The binding site on this PqqD family protein from the Bacillus subtilis group posed a problem of mixed chemistry. Its strands exposed aromatic and aliphatic side chains beside charged and polar ones, so a nanobody had to cover a greasy surface while accommodating groups that prefer water.

Target sequence: MKVKVHKDVIVYEEDGEIILVNMIKNKFYTLDNFSSYIWTKFSEFNDIAKLIDFISGEYKVDKITVKKDIRDFIYDLARVGIVKVYE

Starting nanobody: QVQLQESGGGLVQAGGSLRLSCAASRSISEFLAMNWYRQPPGMQRELVATIFKSGGTLYADSVKGRFTISRDRARNTVYLQMNSLKPEDTGVYYCNALTRTPGLGVPLQYWGQGTQVTVSS

Computed backbone of the complex, before any changes:
């Protein structure tokens, strides 16, 4: 799975927290501290499988649980038009 | 309970200028962002300009170079300076303030009542 930020989304960061502006829909979204951390890892890990492995190792949580949580987050972002998902 | 009160709207000739004000009942430093929206006749409300808590700004392409959002924290007021006005800028202008919500969320929004701007040709 690969994830790309939609071209019409402005990403604004203040104090480590992420604000997302969908310029097409004129909608604002915010990410809490943990979701913001995961968001920053998208650019560091171009492949979501590698991100899952990293988070699983970092937090000592089984990969199945991490995979579910990361995929749920990504699909929520896609549902509101923030990212595109490539299977 | 945040109250937002817009003022400064009116009738103006094309090419003219207006300055909108939005007075907030609380410190504007508490908000994630403050926005101006407009609703042209028969159209949907659209984002015009944003000023973030840190002072960063965003503008709709249709107003870039003509409109300036600013603030005065001491007066708890956000402004929209509108220059080189065009008939297509006609609409009701709304002040809007955002606060953060947990998770991936839509911020809680506070809206003013709106102020009419009419630009005649």
């Amino acid at each position: 799975m690969k994830v790309k930020v939609h071209k019409d989304v402005i990403v604004y960061e203040e104090d480590g927290e992420i604000i997302l502006v969908n310029m097409i829909k004129n909608k604002f979204y915010t990410l809490d501290n943990f979701s913001s951390y995961i968001w920053t890892k998208f650019s560091e890990f171009n492949d979501i499988a590698k991100l899952i492995d990293f988070i699983s190792g970092e937090y000592k949580v089984d990969k199945i649980t991490v995979k579910k949580d990361i995929r749920d987050f990504i699909y929520d972002l896609a549902r509101v038009g923030i990212v595109k998902v490539y299977e | 309970q945040v109250q937002l009160q817009e003022s400064g709207g009116g009738l103006v000739q094309a090419g003219g200028s207006l300055r909108l004000s939005c007075a907030a009942s609380r410190s504007i430093s508490e908000f994630l962002a403050m926005n101006w929206y407009r609703q042209p006749p028969g159209m949907q409300r659209e984002l015009v300009a944003t000023i973030f808590k840190s002072g960063g700004t965003l503008y709709a392409d249709s107003v870039k170079g003509r409109f300036t959002i600013s603030r005065d924290r001491a007066r708890n007021t956000v402004y929209l300076q509108m220059n080189s006005l065009k008939p297509e800028d006609t609409g009701v202008y709304y002040c809007n303030a955002l606060t953060r919500t947990p998770g991936l969320g839509v911020p809680l929004q506070y809206w003013g009542q709106g102020t009419q701007v009419t630009v005649s040709s």

All structures and effects on binding here were computed predictions, plausible guesses rather than measurements. Residues are numbered sequentially along each chain, without an antibody scheme. Each variant was made from, and compared with, the best design so far, called the working design.

## Variant 1: positions 52 and 54

The binder's CDR2 loop received leucine in place of Phe52, which had rested against target Tyr12 and Ile19, and threonine in place of Ser54, which had hydrogen-bonded to target Tyr12 and Glu14. Predicted binding was weaker, and both changes were dropped. No reliable pose emerged to explain why.

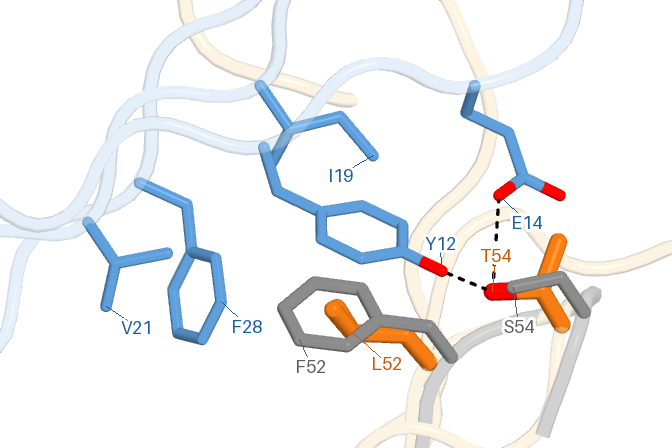
Leucine and threonine (orange) in place of binder Phe52 and Ser54 (gray), with target Tyr12, Glu14 and Ile19 (blue). Here and below, any dashes link polar atoms that lie close in one sampled model; some don't hold up in repeat predictions, and the text doesn't count them.

## Variant 2: positions 59 and 103

Proline went in place of Tyr59, which had grazed target Met23, and glutamine in place of CDR3's Gly103, whose backbone had hydrogen-bonded to target Asp32. The pair came out behind in the prediction and was discarded. The pose was uncertain, though either change could have restricted the backbone unfavorably.

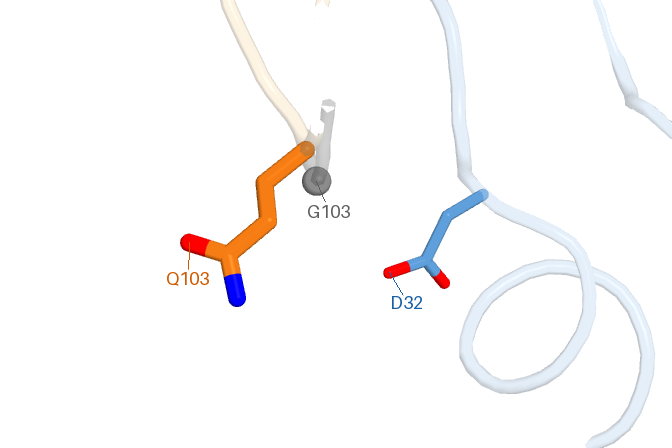
Glutamine in place of Gly103, with target Asp32.

## Variant 3: position 54

Arginine in place of Ser54 altered the binder's link to target Tyr12 and Glu14. Predicted binding was essentially unchanged, so serine stayed. Arginine formed a salt bridge with target Asp15 but lost the Tyr12 hydrogen bond, perhaps an even trade.

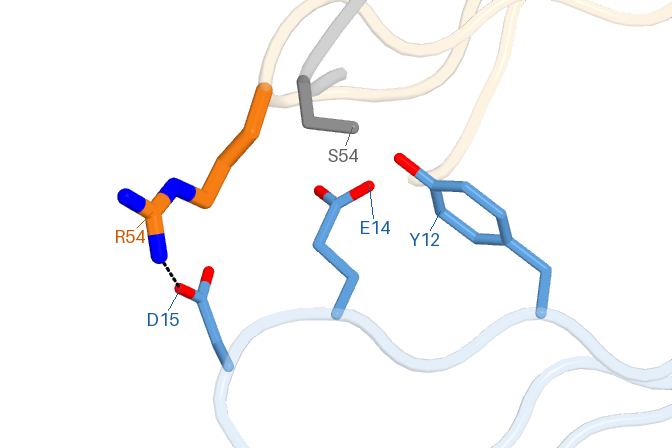
Arginine in place of Ser54, with target Tyr12, Glu14 and Asp15.

## Variant 4: position 104

CDR3 took serine in place of Leu104, which had lain against target Leu31, Asp76 and Leu77. Predicted affinity was much higher, and this became the working design.

Serine only brushed target Thr30, and binder Gly103 lost its bonds to target Asp32. However, binder Tyr37 now met target Asn26, and binder Gly105 gained a backbone hydrogen bond to target Thr30. Removing bulk may have let the nanobody settle differently, with the benefit appearing elsewhere.

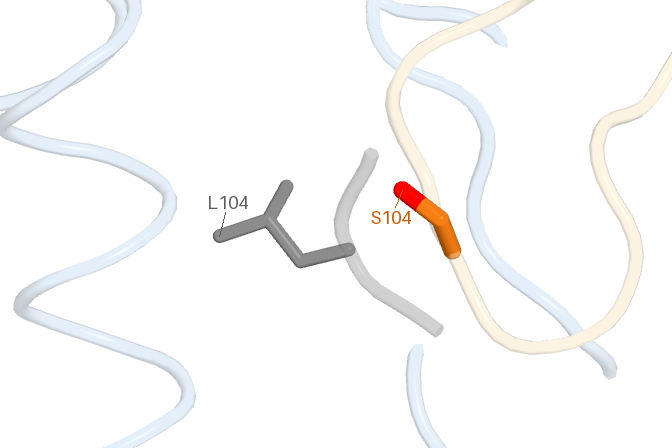
Serine in place of Leu104, with the earlier binder overlaid on the new pose.

## Variant 5: positions 58 and 109

This variant carried isoleucine in place of CDR2's Leu58, which had touched target Ile10 and Val21, and glutamate in place of CDR3's Gln109, which had no lasting contact. Predicted binding was improved, and both were kept.

Isoleucine additionally reached target Met23, Glu109 found no steady partner, and binder Ser104 gained hydrogen bonds to target Asp32 and Ser35. Isoleucine's branching may have suited the hydrophobic patch, but neither change was tried alone.

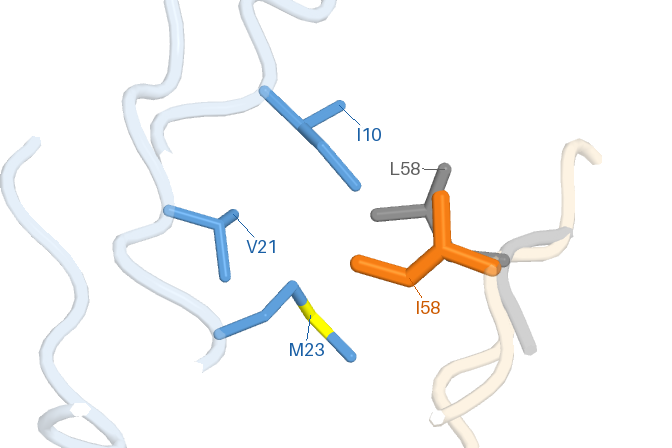
Isoleucine in place of Leu58, with target Ile10, Val21 and Met23.

## Variant 6: positions 104 and 106

Leucine returned in place of Ser104, the partner of target Asp32 and Ser35, alongside proline in place of Val106, which had leaned on target Tyr29. Together they were predicted to impair binding severely, and neither was retained. Proline still met Tyr29, but leucine made no stable contact. Losing serine's hydrogen bonds probably mattered, as might proline's rigidity.

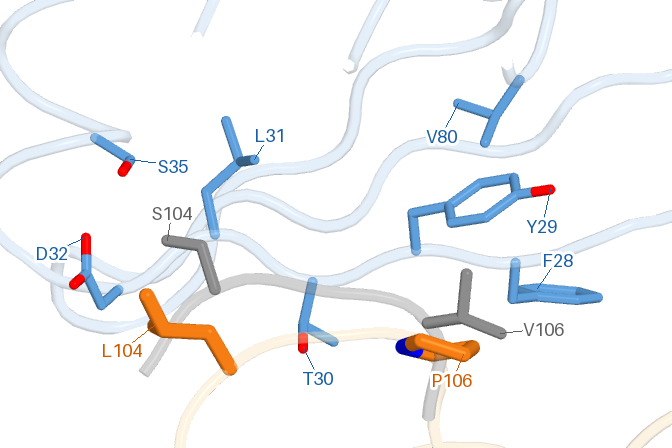
Leucine and proline in place of Ser104 and Val106, with target Tyr29, Asp32 and Ser35.

## Variant 7: position 52

Tyrosine in place of Phe52 added a hydroxyl to the ring lying against target Tyr12 and Ile19. Predicted affinity was far lower, so phenylalanine remained. The ring kept both neighbors, yet binder Ser104 lost its hydrogen bonds. A hydroxyl is costly to bury and may have shifted the pose, though the local contacts did not explain the loss.

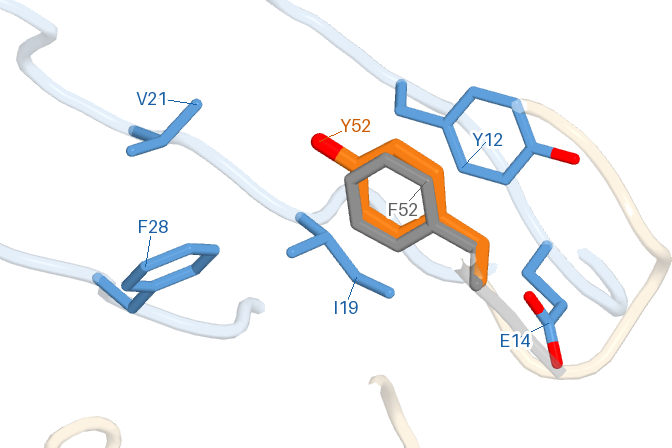
Tyrosine in place of Phe52, with target Tyr12, Ile19 and Val21.

## Variant 8: positions 99 and 106

CDR3 received arginine in place of Thr99, which lacked a steady contact, and glutamate in place of Val106, the neighbor of target Tyr29. The variant came out ahead in the prediction and became the working design.

Glutamate formed salt bridges with target Lys27 and Arg79 and touched target Val80, while Arg99 remained unengaged. Charge pairing was the likeliest reason, although an indirect contribution from Arg99 could not be excluded.

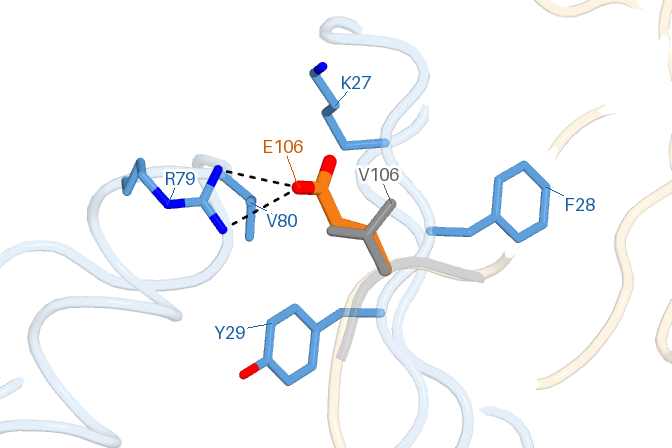
Glutamate in place of Val106, with target Lys27, Tyr29, Arg79 and Val80.

## Variant 9: position 53

Arginine went in place of CDR2's Lys53, which had only skimmed target Glu14. Predicted affinity hardly moved, and lysine stayed. Arginine's contact was equally faint, suggesting that the shape of this positive side chain mattered little.

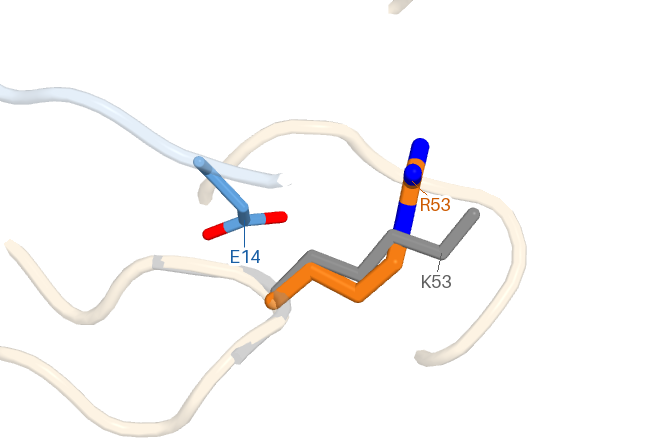
Arginine in place of Lys53, with target Glu14.

## Variant 10: position 32

CDR1 took isoleucine in place of Leu32, which had contacted target Ile19 and Thr30. Predicted binding was about the same, leaving the working design as it was. Isoleucine kept only Ile19, while binder Phe52 picked up target Val21, possibly compensating.

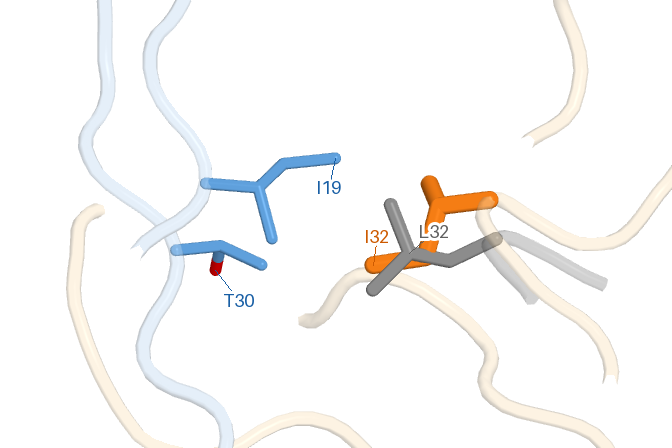
Isoleucine in place of Leu32, with target Ile19 and Thr30.

## Variant 11: positions 54 and 98

Threonine in place of Ser54, the hydrogen-bond partner of target Tyr12 and Glu14, accompanied tryptophan in place of CDR3's Leu98, which had sat against target Phe28. Predicted binding was sharply reduced, and both were dropped.

Threonine lost the hydrogen bonds to Glu14. Tryptophan still met Phe28, but binder Asn35 no longer did, and binder Leu32 left target Thr30. Either larger residue could have crowded a close fit.

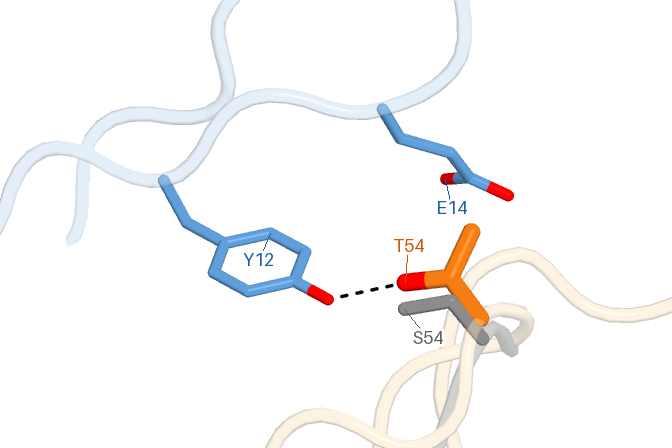
Threonine in place of Ser54, with target Tyr12 and Glu14.

## Variant 12: position 32

Alanine in place of Leu32 shortened the side chain touching target Ile19 and Thr30. It came out roughly level in the prediction and was not adopted. Alanine scarcely reached Ile19, while binder Pro107 gained contact with Thr30. As with isoleucine, other residues seemed able to compensate.

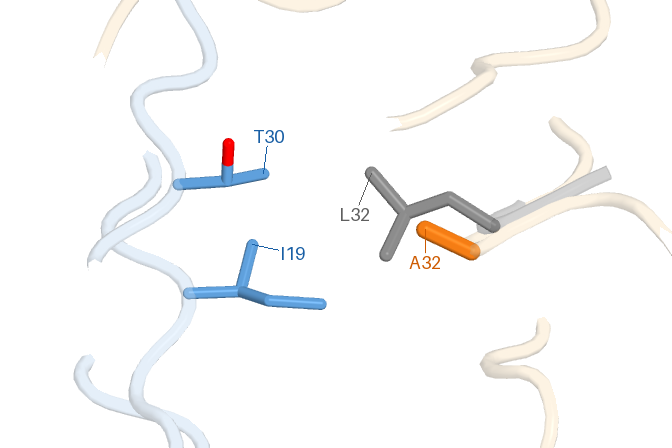
Alanine in place of Leu32, with target Ile19 and Thr30.

## Variant 13: positions 52 and 104

Valine went in place of Phe52, the neighbor of target Tyr12 and Ile19, and lysine in place of Ser104, which had engaged target Leu31, Asp32 and Ser35. Predicted affinity was lower, so neither was kept.

Valine missed Ile19, and binder Ser54 lost a hydrogen bond to target Glu14. Lysine lay along target Leu31, Ser35 and Phe73 without serine's hydrogen bonds. Lost packing and lost polar bonds may both have contributed.

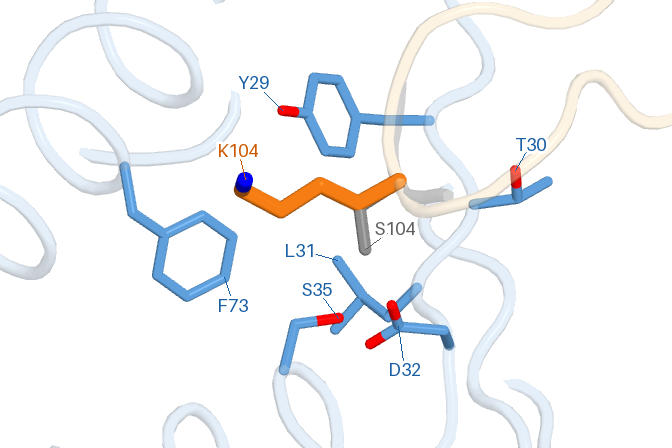
Lysine in place of Ser104, with target Leu31, Asp32, Ser35 and Phe73.

## Variant 14: positions 100 and 106

CDR3 took asparagine in place of Arg100, which had paired with target Glu17 and touched Thr30, and proline in place of Glu106, which had paired with target Lys27 and Arg79. The changes were predicted to impair binding and were set aside. Asparagine hydrogen-bonded to Glu17 and Thr30, and proline met target Tyr29, but these contacts apparently could not replace the salt bridges.

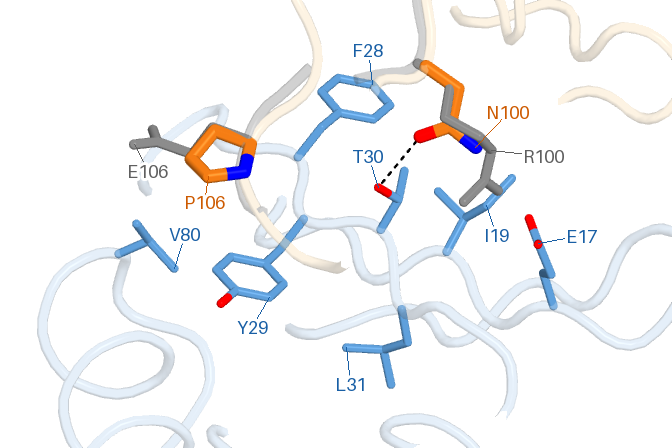
Asparagine and proline in place of Arg100 and Glu106, with target Glu17, Tyr29 and Thr30.

## Variant 15: positions 50 and 103

Isoleucine in place of CDR2's Thr50, which had abutted target Phe28, came with valine in place of Gly103, which had grazed target Thr30 and Asp32. With predicted binding practically unchanged, the working design stood. Isoleucine added target Val21 just as binder Ile58 lost it, and valine stayed peripheral, so packing seemed merely redistributed.

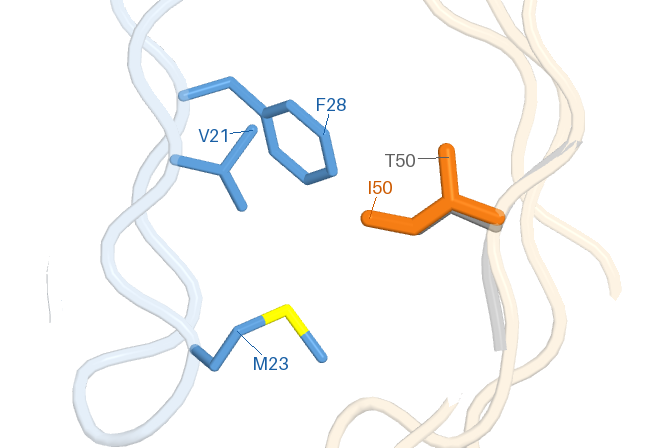
Isoleucine in place of Thr50, with target Val21, Met23 and Phe28.

## Variant 16: positions 52 and 54

Leucine went in place of Phe52 and aspartate in place of Ser54, residues that together had engaged target Tyr12, Glu14 and Ile19. Predicted binding was weaker, and neither was carried forward. Both new residues touched Tyr12, but the Ile19 packing and Glu14 hydrogen bonds disappeared. Leucine may have been too small, and aspartate may have repelled Glu14.

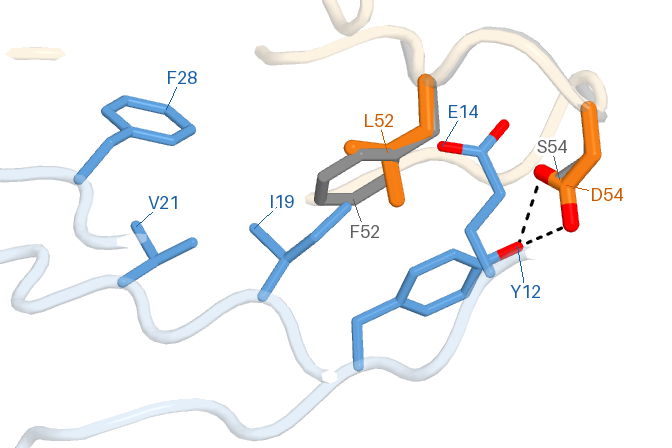
Leucine and aspartate in place of Phe52 and Ser54, with target Tyr12, Glu14 and Ile19.

## The resulting design

The best design was variant 8, which differed from the start by Ile58, Arg99, Ser104, Glu106 and Glu109. Its predicted binding was far stronger than the starting nanobody's, with an interface modelled at moderate confidence.

Final sequence: QVQLQESGGGLVQAGGSLRLSCAASRSISEFLAMNWYRQPPGMQRELVATIFKSGGTIYADSVKGRFTISRDRARNTVYLQMNSLKPEDTGVYYCNALRRTPGSGEPLEYWGQGTQVTVSS

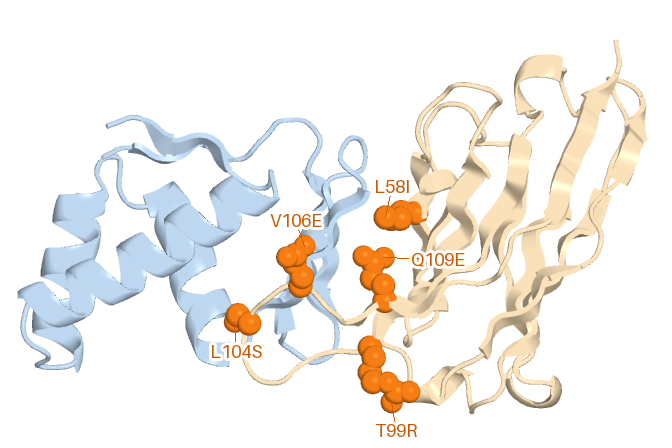
The final complex, with the target pale blue, the binder pale orange and the changed side chains as orange spheres.

## What this target wanted

The predictions favored a hydrophobic core with matched polar partners around it. Binder Phe52 covered target Tyr12 and Ile19, binder Ile58 met target Ile10, Val21 and Met23, and binder Asn35, Leu47, Thr50, Leu98 and Pro107 surrounded target Phe28.

Small hydroxyl side chains suited binder position 54, beside target Tyr12 and Glu14, and position 104, beside target Asp32 and Ser35. Serine at 104 was the only predicted gain traced to a single change. Complementary charges also appeared useful, with binder Arg100 facing target Glu17 and binder Glu106 facing target Lys27 and Arg79. Binder positions 32 and 53 tolerated the changes tried, and 54 accepted arginine.

The clearest things to avoid, by prediction, were tyrosine at binder position 52 and leucine at 104. Paired changes argued more tentatively against smaller aliphatic residues at 52, threonine or aspartate at 54, tryptophan at 98, lysine at 104, proline at 59 or 106, and giving up the CDR3 salt bridges.